# Shaping a nanobody against prostate and testis expressed protein 4

A glutamate on a loop of prostate and testis expressed protein 4, from hystricomorph rodents, offers a binder both a negative charge and an accessible backbone. Nearby strands carry tyrosines and methionines. All structures and binding effects here are computed estimates that experiments would have to confirm.

The target sequence is: MGVLAQVRHKQGLDKKGSEKIHTSEHPVKKMYTLLLLSFSLLGLREVRSLRCNTCIYSQQSRCMQGEGFCLAKNDEACATIYYYKSNEHLYSTHMCKYRCKEEHGRRGDLMRVTMCCYKNLCNIA

The starting nanobody is: QVQLQESGGGLVQPGGSLRLSCAASGLISSIRFMGWFRQAPGKEREFVAMINRSDGTTDYADSVKGRFTISRDNGKNTVYLQMDSLKPEDTAVYYCAAIVLRVSASGPQRVSFSWGQGTQVTVSS

Modelled complex:
Amino acid sequence: MGVLAQVRHKQGLDKKGSEKIHTSEHPVKKMYTLLLLSFSLLGLREVRSLRCNTCIYSQQSRCMQGEGFCLAKNDEACATIYYYKSNEHLYSTHMCKYRCKEEHGRRGDLMRVTMCCYKNLCNIA
Amino acid sequence: QVQLQESGGGLVQPGGSLRLSCAASGLISSIRFMGWFRQAPGKEREFVAMINRSDGTTDYADSVKGRFTISRDNGKNTVYLQMDSLKPEDTAVYYCAAIVLRVSASGPQRVSFSWGQGTQVTVSS
């Protein structure tokens, strides 16, 4: 147990003890981790959002491309946009739509009809 | 079900006027839009005019803008097409149309058309 052992022991302990401050970076990383977890928990409030169908292209009550779901944000509704030629339905699109308004119009020679609904998954053909 | 009854067709000279009426009966609350289409011999049925029953917004085919006026009487569940400055090319069978929304108990919705029987409009010397 000579002086050499104490010198090594003392210098190692002091430096490593001071380096625990080191760790001032360490608390910052833990703070970021806690902030990320907080954002994850805050994100859970979106679970109460209105759920809507998405579809790029549907025909005959079937999504032909891009079937999925979205969570409506504030001021969004579930929407379907129908495209008709005369009285014949050609295709539809389905989405979450900001400030959805029930309306009609034209796209070229097609009639375009927008419908809005406010229940989970209500925008399906 | 929704049923549509047209009236007001007839024979008129070029430059004359006619007023078409379309009375709706049945499940009135399901009707979202009402309007008019027409079909000349040998041609496809084409859009003429449409009115949103809730907010009164209207749309017209370019060929009739400024000459035709669609209007509604919510108390009678009736829409009208005032046709002024009639031309021989306006000769057609005019069909009343209703865009009907059907909603299931679980929330899904579906759009379809309901049609009247048609009324003949003939513009000729």

Numbering is sequential along each chain, with no antibody scheme applied. Each variant is made from the running best, initially this starting nanobody, and compared with it.

## D55K

Binder Asp55, in CDR2, has no lasting contact with the target. What effect does D55K have on predicted affinity?

Predicted affinity decreases, so aspartate stays. The lysine only grazes target Lys101 and Glu102, and placing a positive charge near Lys101 may cause repulsion.

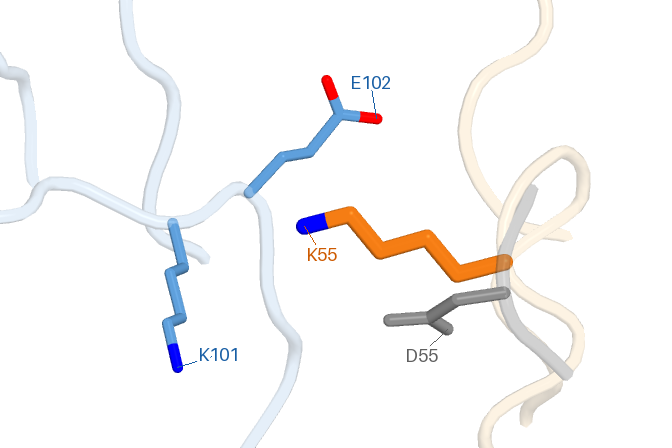
D55K beside target Lys101 and Glu102, with the old side chain gray, the new one orange and target residues blue. Only one of the repeated predictions is pictured each time, with dashes for its possible hydrogen bonds; some don't hold up in repeat predictions, and the text doesn't count them.

## G107S

Binder Gly107, in CDR3, brushes target Lys119 and Cys122. If you tried G107S, what would you anticipate?

Essentially no change is predicted, and glycine stays. Serine finds no steady contact, and binder Gln109 loses its backbone hydrogen bond to target Cys122, apparently at little cost.

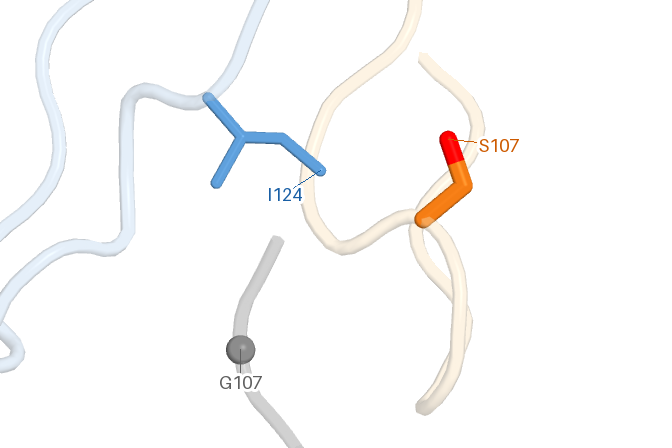
G107S near target Ile124, with the old binder laid onto the new pose.

## G107P

Proline would stiffen the loop at the same lightly engaged glycine. Is G107P predicted to strengthen or weaken binding?

Neither: predicted binding stays about the same, and glycine again remains. Proline skims target Asn120, Leu121 and Cys122, while binder Gln109 loses contact with target Cys117. Position 107 seems to contribute little through a side chain.

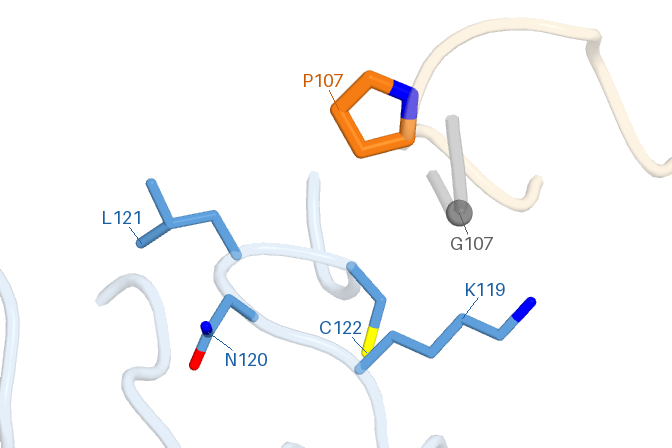
G107P beside target Lys119, Asn120, Leu121 and Cys122.

## F33W

Binder Phe33, in CDR1, rests against target Glu102, Glu103, His104 and Met115. How does F33W affect computed affinity?

Computed affinity falls, and phenylalanine is kept. The variant cannot be placed reliably on the target, so its contacts are unknown. The larger indole may not fit this closely surrounded spot.

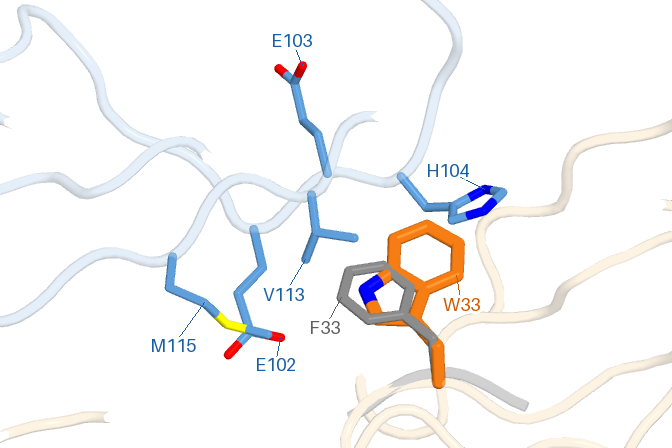
F33W with target Glu102, Glu103, His104, Val113 and Met115.

## R110T

Binder Arg110, in CDR3, makes only glancing contact with target Tyr82. What would you expect from R110T?

A large improvement is predicted, and this variant becomes the running best. Threonine settles against target Ile124, and neighboring binder Gln109 gains a hydrogen bond to the backbone of target Cys116. A short, branched side chain probably suits the nonpolar isoleucine and lets the loop sit closer.

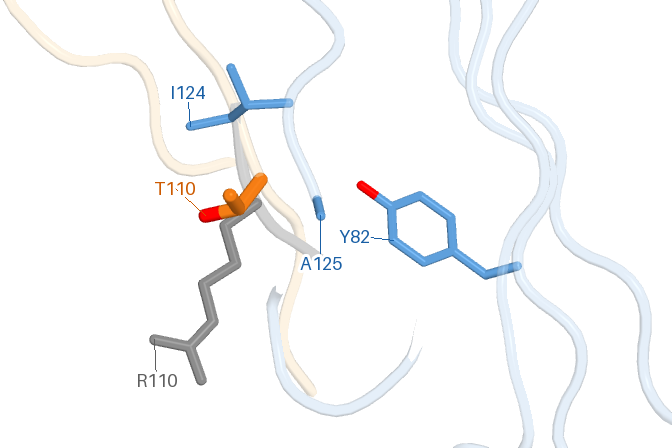
R110T with target Tyr82, Ile124 and Ala125.

## F113E

Binder Phe113, in CDR3, lies against target Tyr84 and Met111. Is F113E predicted to strengthen or weaken binding?

It is predicted to weaken binding greatly and is dropped. No dependable model of the complex emerges. Glutamate probably brings a poorly solvated charge to a patch suited to an aromatic ring.

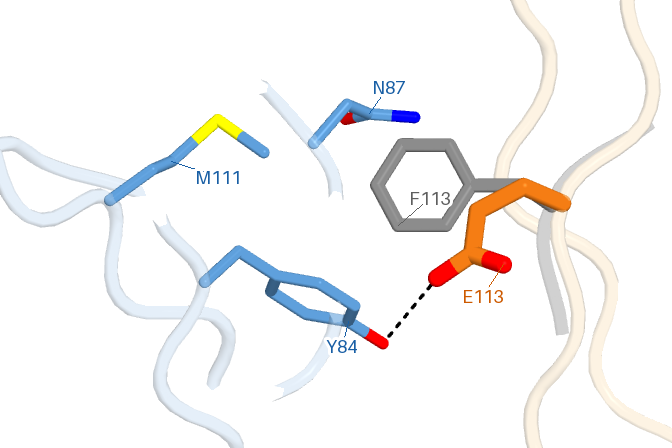
F113E with target Tyr84, Asn87 and Met111.

## L101F

Binder Leu101, in CDR3, just reaches target Met115. What does L101F do to predicted affinity?

Predicted affinity drops sharply, so leucine stays. The binding arrangement becomes uncertain, leaving no contacts to explain the loss. A rigid ring might crowd the interface or disturb the loop's shape.

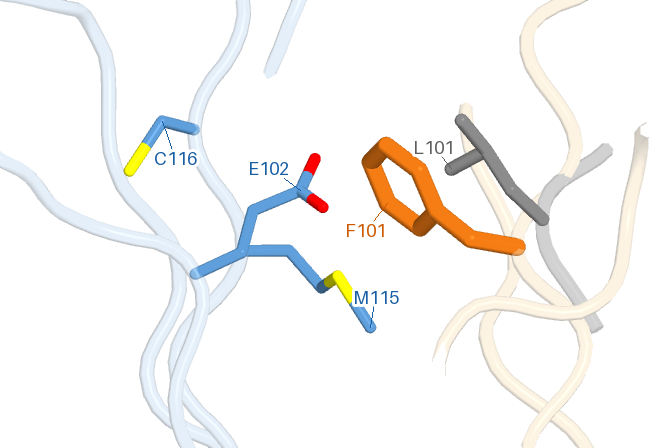
L101F with target Glu102, Met115 and Cys116.

## T110M

Binder Thr110 now sits against target Ile124. If you tried T110M, what outcome would you anticipate?

A steep decline is predicted, and threonine is retained. Methionine makes no stable contact, and the bond from binder Gln109 to the target Cys116 backbone disappears. Since arginine also does worse here, a compact shape seems to matter more than simply removing charge.

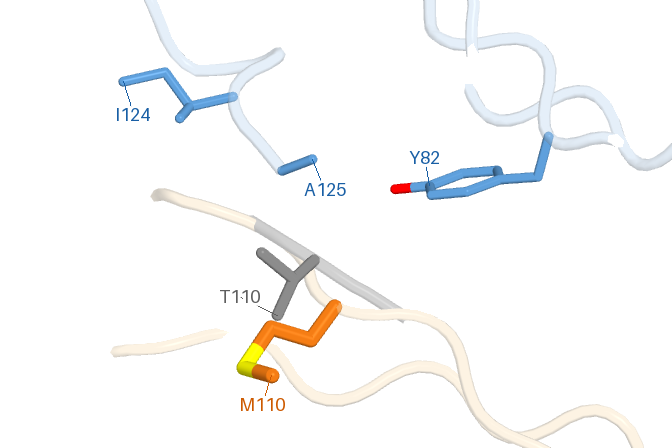
T110M with target Tyr82, Ile124 and Ala125.

## M50I

Binder Met50, in CDR2, leans on target His104 and Met111. Is M50I predicted to tighten or loosen binding?

Predicted binding hardly moves, and methionine stays. Isoleucine keeps the His104 contact but loses Met111, and binder Phe47 parts from target Arg106. The contacts do not explain why these losses cost so little.

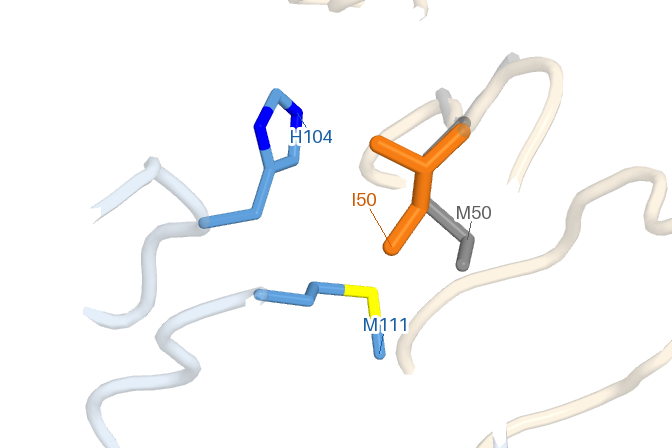
M50I with target His104 and Met111.

## N52Y

Binder Asn52, in CDR2, hydrogen-bonds to the backbone of target Glu102. What is the effect of N52Y on modelled affinity?

Modelled affinity decreases greatly, so asparagine remains. Tyrosine touches Glu102 and forms a hydrogen bond with it, but the original bond to the backbone is gone. Binder Phe33 also loses target Glu102 and Val113, suggesting that the new ring displaces its neighbor.

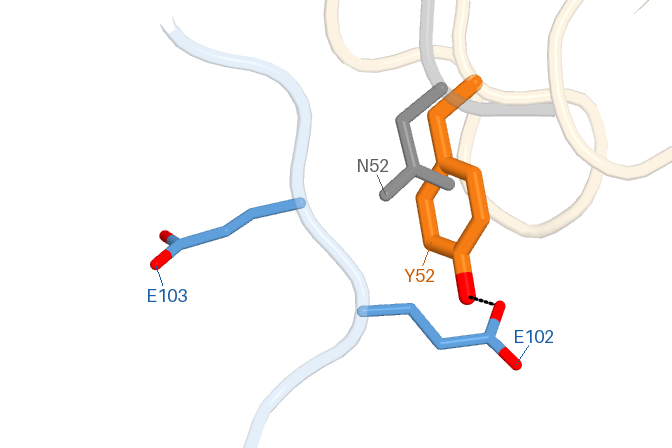
N52Y with target Glu102 and Glu103.

## D59S

Binder Asp59, in CDR2, lies against target Arg106. What would you anticipate from D59S?

An improvement is predicted, and D59S joins R110T in the running best. Serine hydrogen-bonds to target His104, and binder framework residue Phe37 gains contact with target Asn87. Aspartate beside arginine looks attractive, but this pair shows no salt bridge, and a small hydroxyl group may be better placed for the histidine.

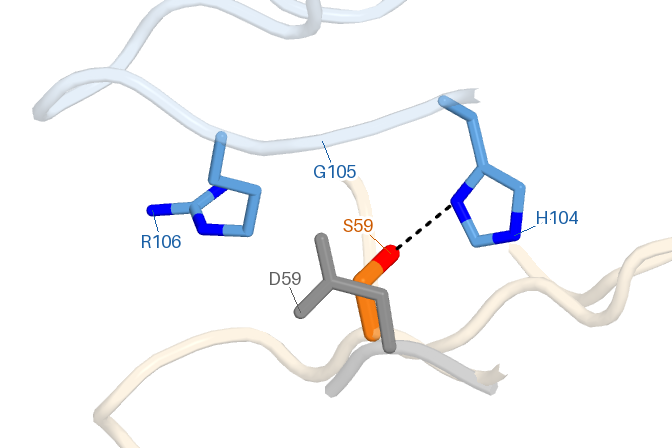
D59S with target His104, Gly105 and Arg106.

## Q109K

Binder Gln109, in CDR3, hydrogen-bonds to the backbone of target Cys116, rests on Cys117 and pairs backbone to backbone with Cys122. Is Q109K predicted to strengthen or weaken binding?

It is predicted to weaken binding severely, and glutamine stays. Lysine merely brushes target Ile124. Farther away, binder Phe37 loses target Ser86 and Asn87, and binder Asn52 loses a backbone hydrogen bond with target His104. Lysine cannot both donate and accept hydrogen bonds as an amide does, and losing this anchor may shift the whole nanobody.

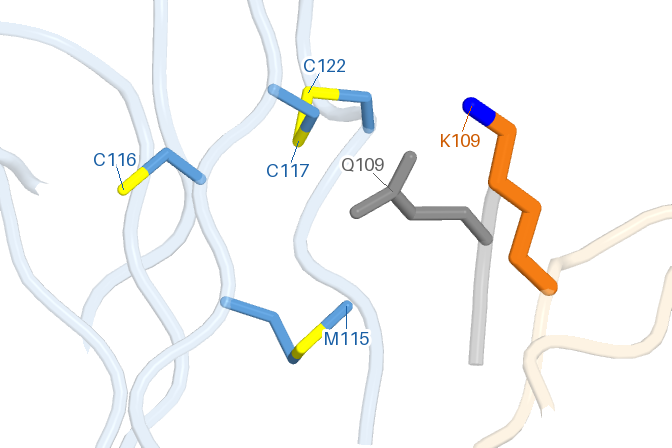
Q109K with target Met115, Cys116, Cys117 and Cys122.

## R32K

Binder Arg32, in CDR1, presses against target Glu102 and forms a salt bridge with it. How does R32K affect predicted affinity?

Predicted affinity falls steeply, so arginine stays. Lysine keeps the salt bridge and also touches target Met115, but binder Phe37 loses target Asn87 and binder Met50 loses target Met111. Charge alone seems insufficient, and arginine's reach and flat guanidinium group may help orient the binder.

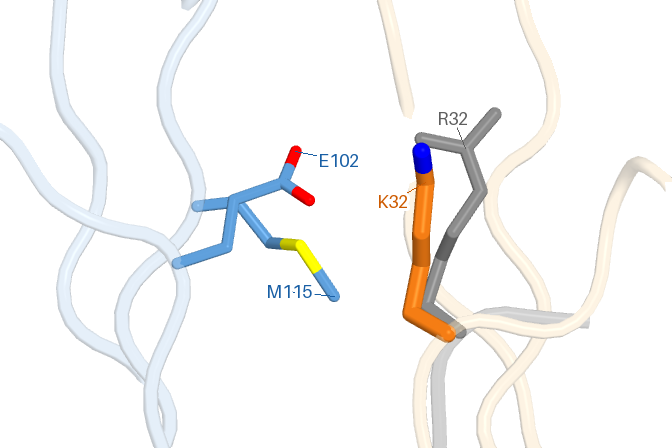
R32K with target Glu102 and Met115.

## R32T

Threonine offers a short, neutral alternative to the same arginine, still paired with target Glu102. If you tried R32T, what would you expect?

A large decline is predicted, and the substitution is discarded. The variant has no trustworthy placement on the target. Threonine supplies neither arginine's charge nor its reach, which plausibly accounts for the result.

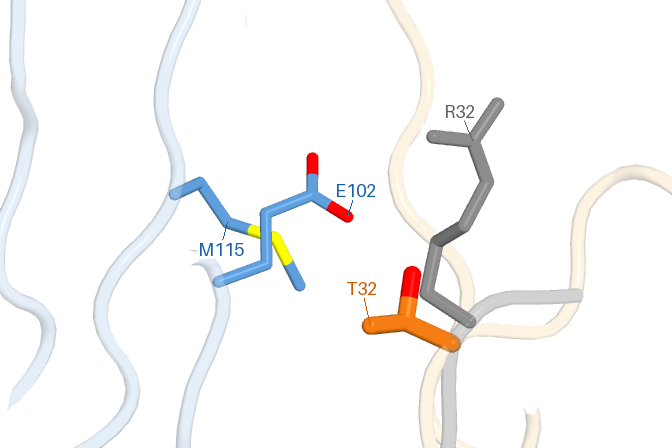
R32T with target Glu102 and Met115.

## F113W

Binder Phe113 still lies against target Tyr84 and Met111. Is F113W predicted to strengthen or weaken binding?

It is predicted to strengthen binding, and the variant becomes the running best. Tryptophan keeps the same partners, while backbone hydrogen bonding with target His104 passes from binder Asn52 and Thr57 to Met50. The broader ring probably covers the nonpolar patch more fully, consistent with glutamate's poor showing here.

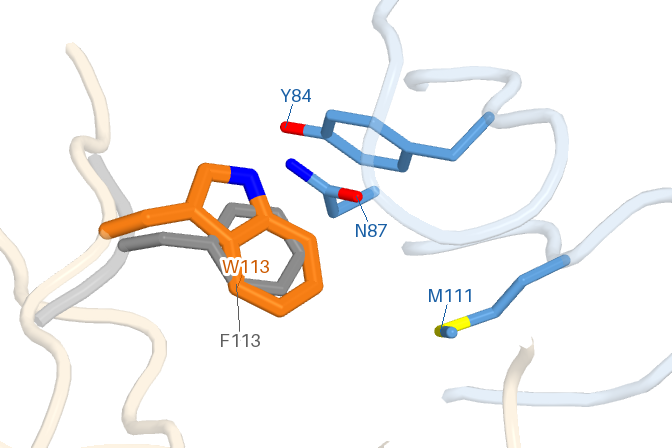
F113W with target Tyr84, Asn87 and Met111.

## R110T, D59S and F113W together

The best design overall carries these three substitutions and is predicted to bind far better than the start, with a confidently modelled interface.

Its sequence is: QVQLQESGGGLVQPGGSLRLSCAASGLISSIRFMGWFRQAPGKEREFVAMINRSDGTTSYADSVKGRFTISRDNGKNTVYLQMDSLKPEDTAVYYCAAIVLRVSASGPQTVSWSWGQGTQVTVSS

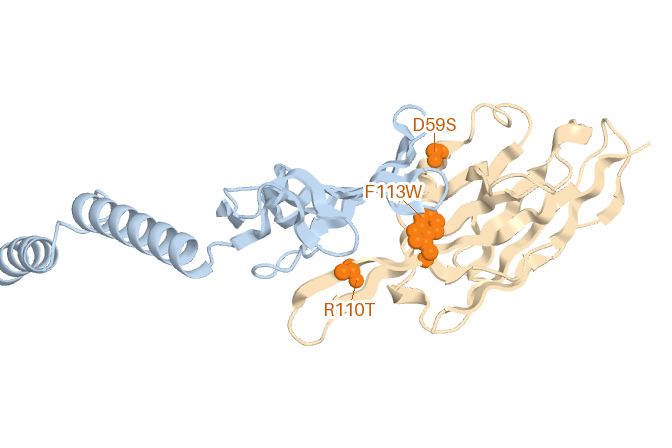
The final complex, with the target pale blue, the binder pale orange and the side chains from D59S, R110T and F113W as orange spheres.

Around target Glu102, the predictions favor binder Arg32 for the salt bridge, Phe33 for close packing and Asn52 for a bond to the backbone. Binder Asp55 pairs with target Lys101 in the final model. Target His104 suits a small hydroxyl side chain at binder position 59 and a nonpolar one at 50.

In CDR3, they favor glutamine at 109 against the target's cysteine-bearing backbone, compact threonine at 110 against target Ile124, and a large aromatic ring at 113 over target Tyr84 and Met111. Binder Val111 and framework residues Phe37, Arg45, Phe47 and Trp115 also line the interface, though no variant tests them.

Binder positions 50 and 107 tolerate the substitutions tried. The predictions argue against larger rings at 33, new rings at 52 or 101, long side chains at 110, lysine at 55 or 109, a negative charge at 113, and replacing Arg32, even with lysine.